Engineer: The target is a BTB domain-containing protein from Acanthomorphata, possibly just one domain of it, and the binder is an antibody Fv.

Target: MDMAHVASHGKLLLQRLHEQREMDFLCDITIMVRDVEFRAHRNILAAFSKYFSSQAEKGQEITTLDPEKVSRYALEKLLEFIYTGQMNLSRYVCEALMTVQTS

Starting design: VH: EVQLVQSGAEVKKPGSSVKVSCKASGGNFRIGSISWVRQAPGQGLEWMGVIFKIIKTTNYAQKFQGRVTITADESTSTAYMELSSLRSEDTAVYYCARRPARSEGYDSWGQGTLVTVSS VL: NFMLTQPHSVSESPGKTVTISCTRSSGSIGSFYVQWYQQRPGSAPTTVIYENDKRPSGVPDRFSGSIDSSSNSASLTISGLKTEDEADYYCQSLDDSTYERVFGGGTKLTVL

Modelled complex:
Amino acid sequence: MDMAHVASHGKLLLQRLHEQREMDFLCDITIMVRDVEFRAHRNILAAFSKYFSSQAEKGQEITTLDPEKVSRYALEKLLEFIYTGQMNLSRYVCEALMTVQTS
Amino acid sequence: EVQLVQSGAEVKKPGSSVKVSCKASGGNFRIGSISWVRQAPGQGLEWMGVIFKIIKTTNYAQKFQGRVTITADESTSTAYMELSSLRSEDTAVYYCARRPARSEGYDSWGQGTLVTVSS
Amino acid sequence: NFMLTQPHSVSESPGKTVTISCTRSSGSIGSFYVQWYQQRPGSAPTTVIYENDKRPSGVPDRFSGSIDSSSNSASLTISGLKTEDEADYYCQSLDDSTYERVFGGGTKLTVL
């Protein structure tokens, strides 16, 4: 086995999970920002953030974020980062990260 | 890709109800929301309400609160709009429109259903 | 709650450029996305611009959207006008207090 293949295992897994989110396959949480819905996997979000881990412990399938703390754009970019490891750091992403990491 | 096909035109008497169907094909019916928008003859578009199917939540324009009910049946990929206590000013073409998740815009519109309310 | 005001009608010749305005009566136009819908006579609406300036697949790039914070308005610009562009055009935005979607009054575009 090539060491490069072992090192890329996590990136490949995330790529597959990202494809699943795009298809709404096995998504089990809806995040609302105003009237825009975002679908995701609770276990993926919980592994990333204590906020979502707390929601998952309570069995929450629907989470509404305060739009004054997390804009729709910030959430969209945060989810892209969570599922790909790729992002363009911006004020919106930093605000979303602070919200979900400190809650 | 998602196509919306609505039920046929209806003629109704004042005080009755109408239920318009909106059947989706192609794409994933569960994802996104279905909105209802009407247009009286010679008039503009008027938003009536929306259903978010997965979370089973609706939001109705205040003007129609108490008279409109929006539902969805996932097994048949069909949304419904029921308007009760019809009046002549409810004569309009009723459209359904789909908004995908993560989007502000509608990506599909039904062909419209003319509802005529006449005494 | 707010209103979106559009001119009742605009007209222009084929090959020219037209701009249709959409002015928000209260609150900032730039705080919430604006959509634009085209409705040809006898047909259902279709989306030509969403989220201020994005085009759905299949909408030609001669359609563009913009926001002007100083006039508190959005604009739909159609360049290289064609006779098939003759239609009614509606803007739309979100009412943050009620989560209702508010449509502008509509603009009839005539291509002479």
């Amino acid at each position: 086995m090539d060491m490069a293949h072992v090192a890329s295992h996590g990136k490949l897994l995330l790529q597959r999970l990202h494809e699943q989110r795009e298809m709404d396959f096995l998504c089990d949480i809806t995040i609302m920002v105003r009237d825009v819905e975002f679908r995701a996997h609770r276990n993926i979000l919980a592994a990333f953030s204590k906020y979502f881990s707390s929601q998952a412990e309570k069995g929450q399938e629907i989470t509404t974020l305060d739009p004054e703390k997390v804009s729709r754009y910030a959430l969209e970019k945060l989810l892209e980062f969570i599922y790909t490891g790729q992002m363009n750091l911006s004020r919106y992403v930093c605000e979303a990260l602070m919200t979900v990491q400190t809650s | 890709e998602v196509q919306l096909v609505q039920s046929g035109a209806e003629v109704k008497k004042p005080g009755s109800s109408v239920k318009v169907s909106c059947k989706a094909s192609g794409g994933n019916f569960r994802i996104g929301s279905i909105s209802w928008v009407r247009q009286a003859p010679g008039q503009g578009l008027e938003w009536m309400g929306v259903i978010f199917k997965i979370i089973k939540t609706t939001n109705y324009a205040q003007k129609f609160q108490g008279r409109v009910t929006i539902t969805a049946d996932e097994s048949t990929s069909t949304a419904y709009m029921e308007l009760s206590s019809l009046r002549s000013e409810d004569t309009a073409v009723y459209y359904c429109a789909r908004r995908p998740a993560r989007s502000e815009g509608y990506d599909s519109w039904g062909q419209g259903t003319l509802v005529t309310v006449s005494s | 709650n707010f209103m979106l005001t559009q001119p009742h009608s605009v007209s222009e010749s084929p090959g020219k450029t037209v701009t249709i305005s959409c002015t928000r009566s209260s609150g900032s136009i730039g705080s919430f996305y604006v959509q634009w819908y085209q409705q040809r006579p006898g047909s259902a609406p279709t989306t030509v611009i969403y989220e201020n300036d994005k085009r759905p697949s299949g909408v030609p790039d001669r359609f563009s959207g913009s926001i002007d914070s100083s006039s508190n308005s959005a604009s739909l610009t159609i360049s290289g006008l064609k006779t098939e562009d003759e239609a009614d055009y509606y803007c739309q935005s979100l009412d943050d207090s009620t989560y209702e979607r508010v449509f502008g009054g509509g603009t009839k575009l005539t291509v002479l």

Where is the site?

Analyst: It centers on the target's strands and loop from Thr30 to Arg39, with Arg21, Asp24, Ile62 and Arg72 around them. Antibody residues carry H: or L: for the heavy or light chain, target residues have no prefix, and numbering is sequential along each chain. All structures and effects on binding here are computed predictions, not measurements. Each design is built on and compared with the best so far, the reference.

Engineer: True or false: changing H:Ile54 to Arg, H:Arg99 to Val and H:Glu104 to Gln would outperform the starting design.

Analyst: False, it is predicted to underperform badly. In the reference, H:Ile54 lies against Arg39, H:Arg99 bonds to Asp35's side chain and backbone, and H:Glu104 sits near Asp35. The new design has no reliable placement. Losing a salt bridge and putting a positive charge beside Arg39 are both plausible causes.

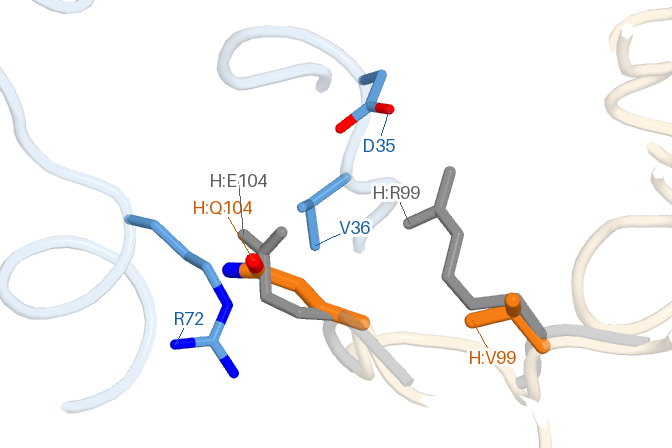
H:Glu104 to Gln and H:Arg99 to Val are overlaid on the reference pose, with old side chains gray, new ones orange, and target Asp35, Val36 and Arg72 blue. The close-ups each come from a single predicted structure, whose polar contacts are dashed; a bond that most other predictions lack is treated as absent in the text.

Engineer: Choose one label for H:Ala101 to Lys: beneficial, detrimental or neutral.

Analyst: Detrimental, and strongly so in the prediction. The alanine rests against Glu37, whereas with lysine the complex is uncertain. Nearby Arg39 may repel the added charge.

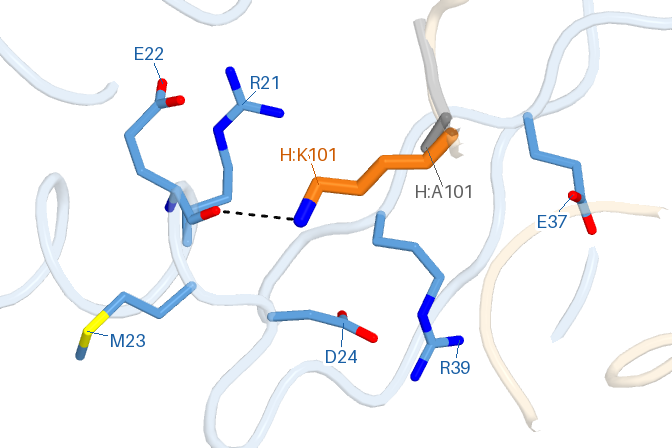
H:Ala101 to Lys is shown with target Asp24, Glu37 and Arg39.

Engineer: Can a design with H:Ile55 to Leu, L:Glu51 to Asp and L:Arg101 to Lys out-bind the reference?

Analyst: No, it is expected to fall far short. H:Ile55 fits against Thr30, Met32 and Ile62, while L:Glu51 pairs with Arg72 and L:Arg101 with Asp35. The replacements keep the chemical character but yield no dependable pose, suggesting that shape or reach matters somewhere among them.

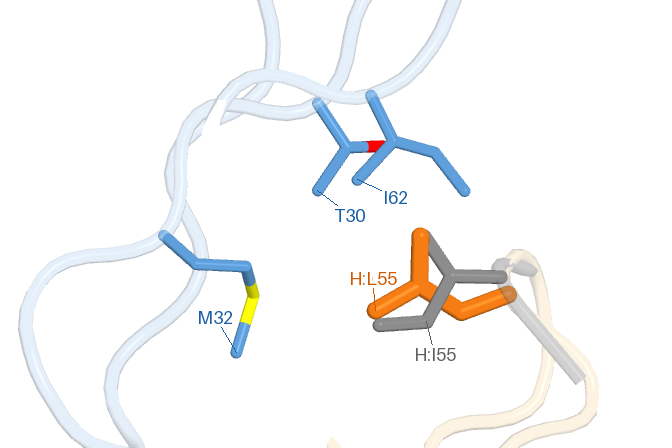
H:Ile55 to Leu is overlaid on the reference pose beside target Thr30, Met32 and Ile62.

Engineer: If we change H:Ile55 to Pro, L:Leu94 to Tyr and L:Tyr99 to Phe, do we lose affinity?

Analyst: Yes, predicted affinity falls sharply. Both light-chain residues originally flank Arg34, and the new contacts cannot be assigned. Proline may distort the loop over Met32, or tyrosine may crowd Arg34, but the effects are inseparable here.

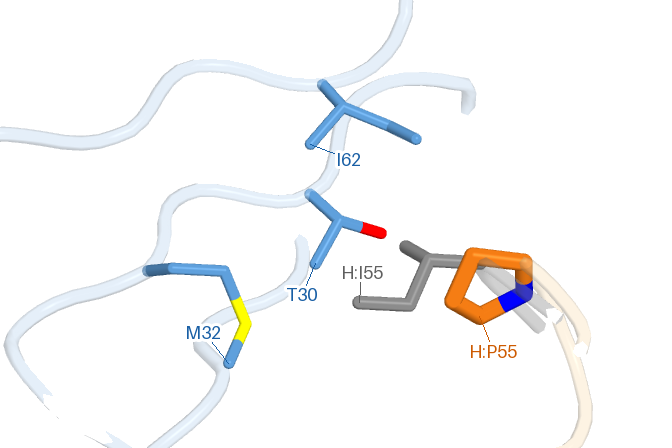
H:Ile55 to Pro is superimposed on the reference pose near target Thr30, Met32 and Ile62.

Engineer: Predict the consequence of H:Arg102 to Glu for target engagement.

Analyst: Probably stronger engagement, and this becomes the reference. The arginine pairs with Glu22 but sits close to Arg21. Glutamate gives up that pairing and forms a salt bridge with Arg21, retaining its backbone hydrogen bonds to Glu37 and Arg72 and its contact with Phe38. H:Glu104 also settles against Val36. Turning repulsion into attraction likely explains the gain.

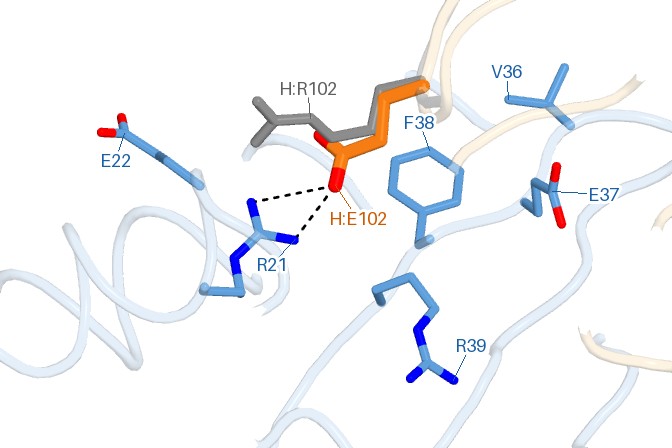
H:Arg102 to Glu is shown with target Arg21, Glu22, Glu37 and Phe38.

Engineer: True or false: H:Gly32 to Tyr would outperform this reference.

Analyst: False, it is predicted to underperform. Glycine's backbone hydrogen-bonds to Glu37, while tyrosine finds no lasting contact. H:Phe52 also loses Met32, and H:Glu104 loses Val36, so the ring may push neighboring loops out of place.

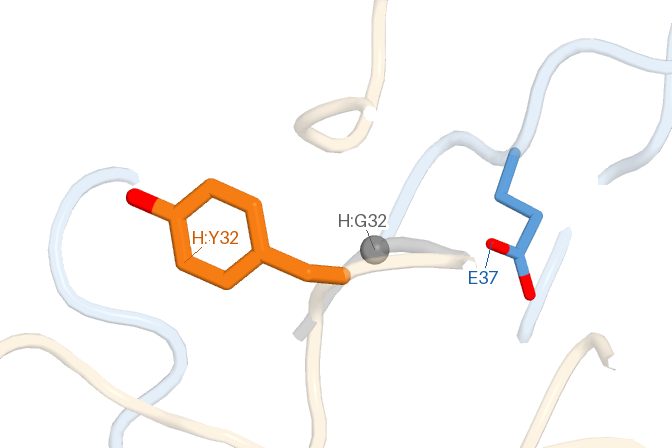
H:Gly32 to Tyr appears beside target Glu37.

Engineer: Which label fits H:Glu102 to Asp, H:Glu104 to Ser and L:Tyr99 to Leu: beneficial, detrimental or neutral?

Analyst: Detrimental, as modelled. Aspartate keeps the contacts of H:Glu102, and leucine still meets Arg34. However, serine replaces H:Glu104's salt bridge to Arg72 with a hydrogen bond and no longer touches Val36, while H:Ala101 loses Glu37. A looser heavy-chain CDR3 may be responsible, though no change is isolated.

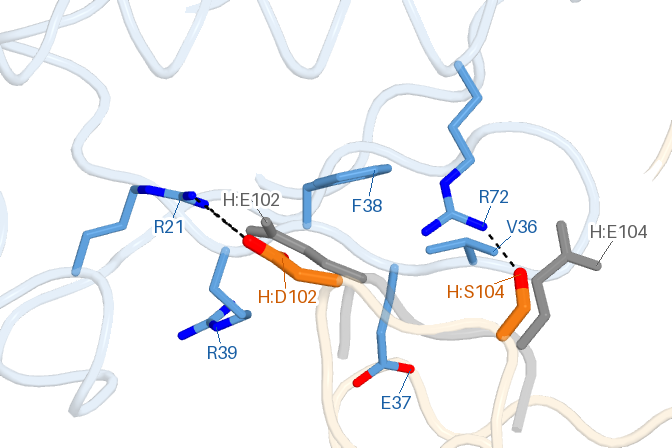
H:Glu102 to Asp and H:Glu104 to Ser are shown with target Arg21, Val36, Glu37 and Arg72.

Engineer: Can H:Ile31 to Arg, H:Ile54 to Tyr and L:Tyr33 to Trp together out-bind the reference?

Analyst: No, predicted binding falls far short. The original residues lie against Asp24, Arg39 and Arg72, respectively, and the new design cannot be placed with confidence. Every replacement is larger, so crowding is one possibility.

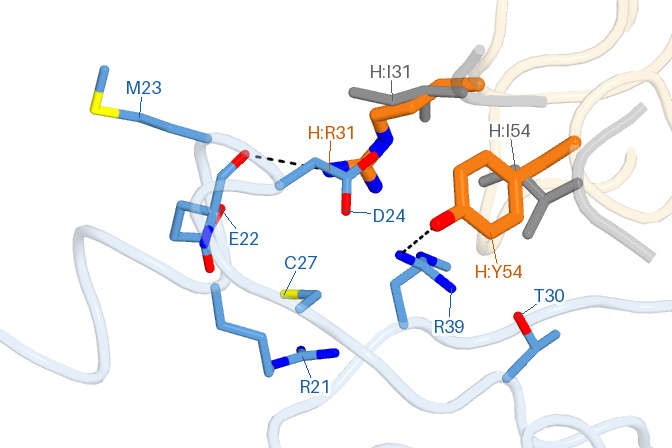
H:Ile31 to Arg and H:Ile54 to Tyr appear with target Asp24, Thr30 and Arg39.

Engineer: If we change H:Glu102 to Leu, do we lose affinity?

Analyst: Yes, computed affinity drops steeply. Leucine cannot reproduce the salt bridge to Arg21, and no trustworthy arrangement emerges. Hydrophobic contact with Phe38 is probably insufficient in such charged surroundings, where even arginine has a partner in Glu22.

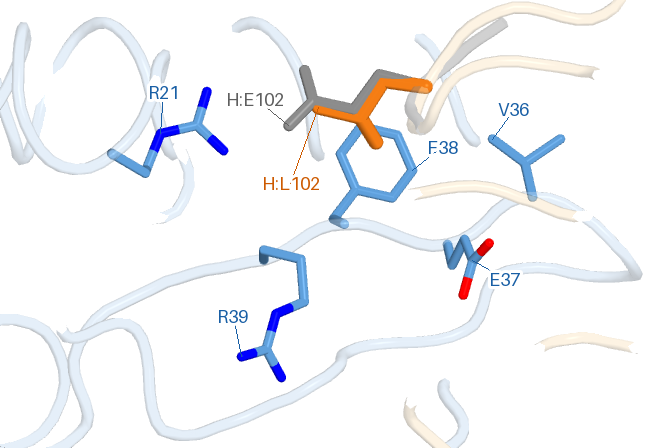
H:Glu102 to Leu is overlaid on the reference pose near target Arg21, Glu37 and Phe38.

Engineer: What does L:Arg101 to Val do to target engagement?

Analyst: The prediction is much weaker engagement. Arginine forms a salt bridge with Asp35, and with valine the binding geometry is unresolved. A short, neutral side chain presumably cannot satisfy that carboxylate.

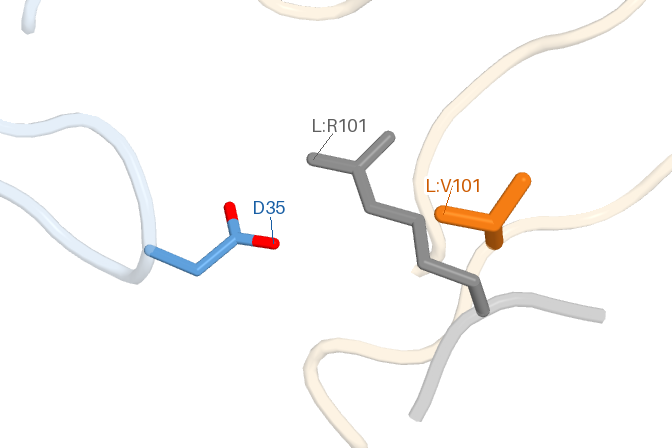
L:Arg101 to Val is shown beside target Asp35.

Engineer: True or false: H:Thr57 to Ile, H:Arg99 to Lys and L:Phe32 to Asn would together outperform the reference.

Analyst: False, the design is expected to underperform. Lysine keeps the hydrogen bond to Asp35's backbone but loses the salt bridge. Asparagine stays against Arg34 and adds a hydrogen bond, while neither residue at H:57 consistently touches the target. The lost bridge is the likeliest cause, although the other changes could contribute.

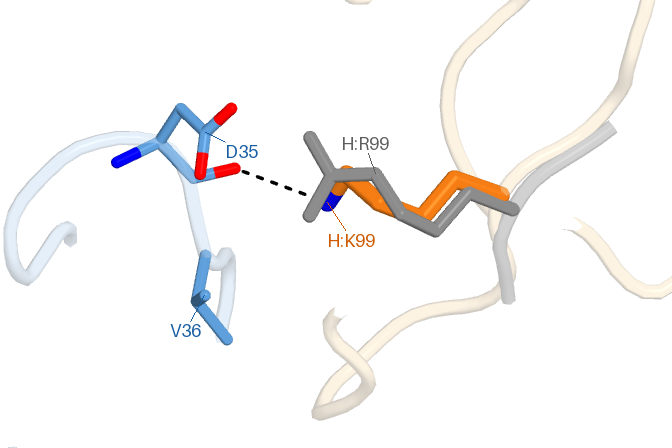
H:Arg99 to Lys appears with target Asp35 and Val36.

Engineer: Is H:Ala101 to Leu beneficial, detrimental or neutral?

Analyst: Beneficial in the prediction, so it joins H:Glu102 in the reference. Alanine touches only Glu37, whereas leucine also reaches Arg39. It probably covers the hydrocarbon stems of these charged side chains. That suggests lysine's difficulty here lies more in charge than size.

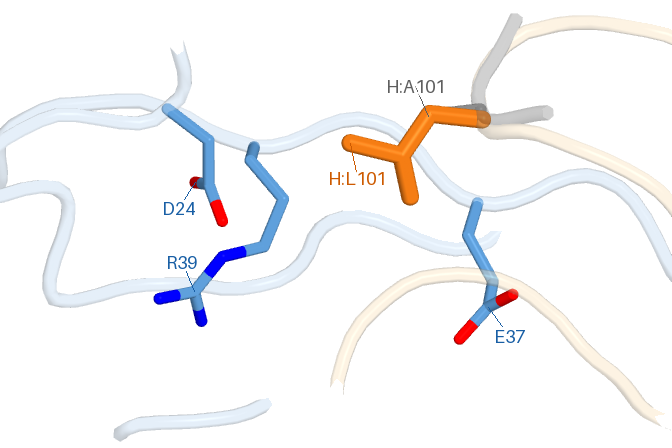
H:Ala101 to Leu is shown with target Asp24, Glu37 and Arg39.

Engineer: Can a design with H:Ile31 to Leu, L:Tyr33 to Glu and L:Tyr99 to Leu out-bind that reference?

Analyst: Yes, it is predicted to, and all three changes carry forward. The leucines preserve contact with Asp24 and Arg34, respectively, while L:Glu33 forms a salt bridge with Arg72 where tyrosine only leans on it. H:Glu104 trades its own bridge to Arg72 for packing, L:Glu51 adds packing there, and H:Glu102 comes near the like-charged Glu76. The new bridge may drive the gain, but this design cannot establish that.

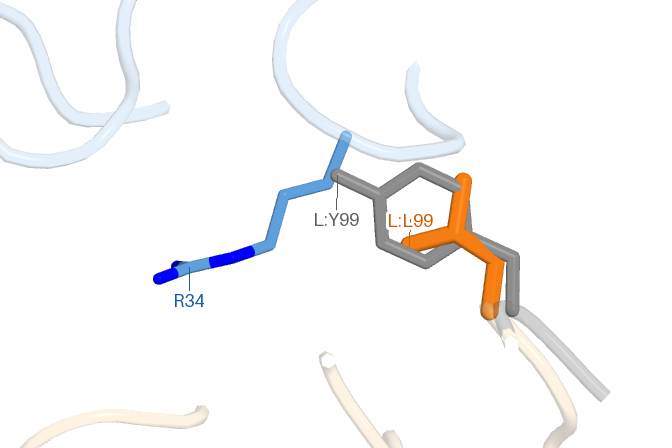
L:Tyr99 to Leu appears beside target Arg34.

Engineer: If we change H:Glu104 to Asp, L:Ser31 to Asp and L:Glu33 to Tyr, do we lose affinity?

Analyst: Yes, modelled affinity falls. Tyrosine returns to simple packing against Arg72, and L:Glu51 loses its packing there. H:Asp104 gains a bridge to Arg72 but leaves Val36, and L:Asp31 loses serine's glancing contact with Arg34. Some like-charge contacts also disappear, including L:Lys54 near Arg72, apparently without making up for the losses.

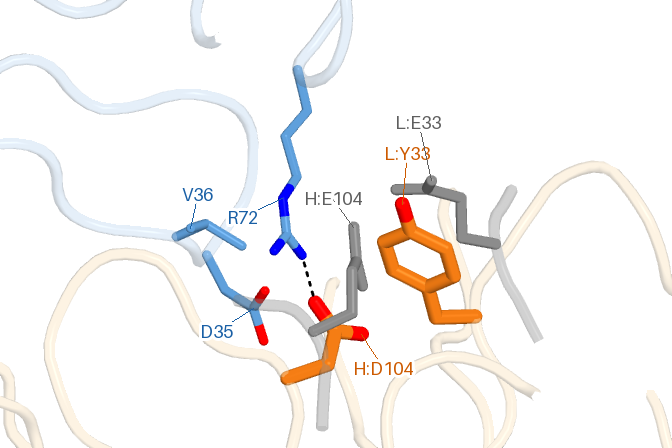
H:Glu104 to Asp and L:Glu33 to Tyr are shown with target Asp35, Val36 and Arg72.

Engineer: Predict the consequence of L:Phe32 to Val, L:Glu33 to Tyr and L:Arg101 to Tyr.

Analyst: Probably far weaker engagement. Valine only grazes Arg34, where phenylalanine lies against it. L:Tyr33 gives up the bridge to Arg72, and neighboring packing there is lost. L:Tyr101 touches and hydrogen-bonds to Asp35 but lacks arginine's charge. These losses may add up, and the last fits the result for valine at L:101.

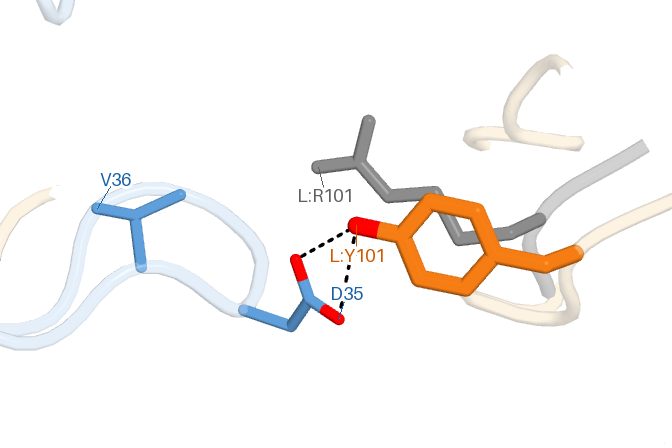
L:Arg101 to Tyr appears with target Asp35 and Val36.

Engineer: True or false: H:Gly32 to Arg would outperform the reference.

Analyst: False, it is predicted to underperform by a wide margin. Glycine only brushes Glu37 in this reference, and arginine leaves the pose undetermined. So faint a contact does not explain the loss, but together with tyrosine's result it suggests little room for a large side chain.

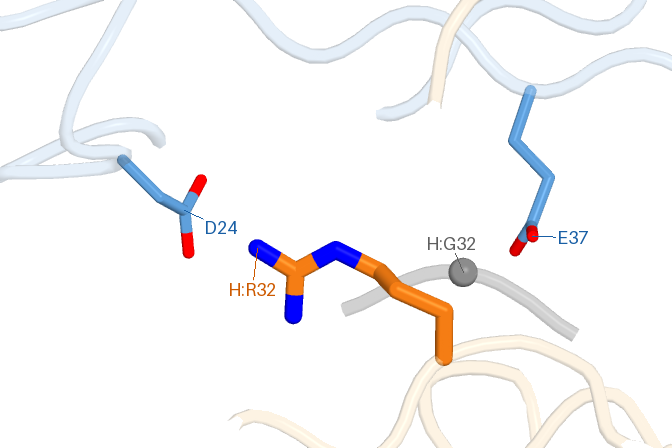
H:Gly32 to Arg is overlaid on the reference pose near target Asp24 and Glu37.

Engineer: Which design is best overall?

Analyst: The one combining H:Ile31 to Leu, H:Ala101 to Leu, H:Arg102 to Glu, L:Tyr33 to Glu and L:Tyr99 to Leu. It is predicted to bind far better than the start, with a confidently modelled interface.

Its sequence: VH: EVQLVQSGAEVKKPGSSVKVSCKASGGNFRLGSISWVRQAPGQGLEWMGVIFKIIKTTNYAQKFQGRVTITADESTSTAYMELSSLRSEDTAVYYCARRPLESEGYDSWGQGTLVTVSS VL: NFMLTQPHSVSESPGKTVTISCTRSSGSIGSFEVQWYQQRPGSAPTTVIYENDKRPSGVPDRFSGSIDSSSNSASLTISGLKTEDEADYYCQSLDDSTLERVFGGGTKLTVL

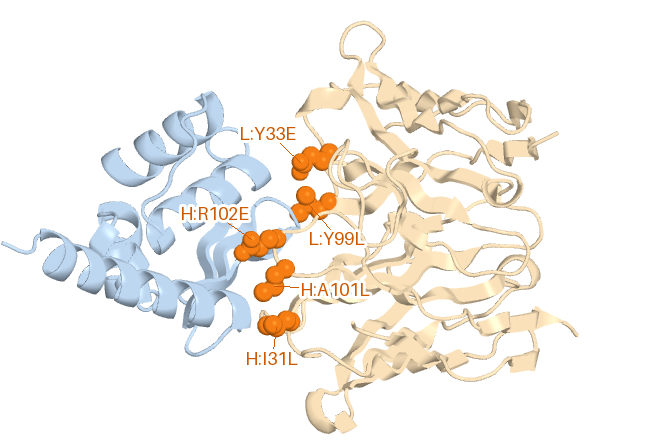
The whole complex shows the target in pale blue and the antibody in pale orange, with side chains that differ from the start as orange spheres.

Engineer: What does this target want from a binder?

Analyst: The predictions favor matching its charges locally. The clearest cases are glutamate at H:102 facing Arg21 and arginine at L:101 facing Asp35. Combined changes also point, less firmly, to arginine at H:99 for Asp35 and glutamates at L:33 and L:51 for Arg72.

Around those pairs, they favor nonpolar contact, especially leucine at H:101 across Glu37 and Arg39. The best design also holds H:Ile54 against Arg39, H:Phe52 and H:Ile55 over the Met32 patch, and L:Phe32, L:Leu94 and L:Leu99 around Arg34, though their individual contributions remain unknown.

They argue against bulky replacements for H:Gly32, lysine at H:101, arginine or leucine at H:102, and removing either arginine that grips Asp35. Even conservative swaps deserve caution, since keeping a charge does not always keep its salt bridge.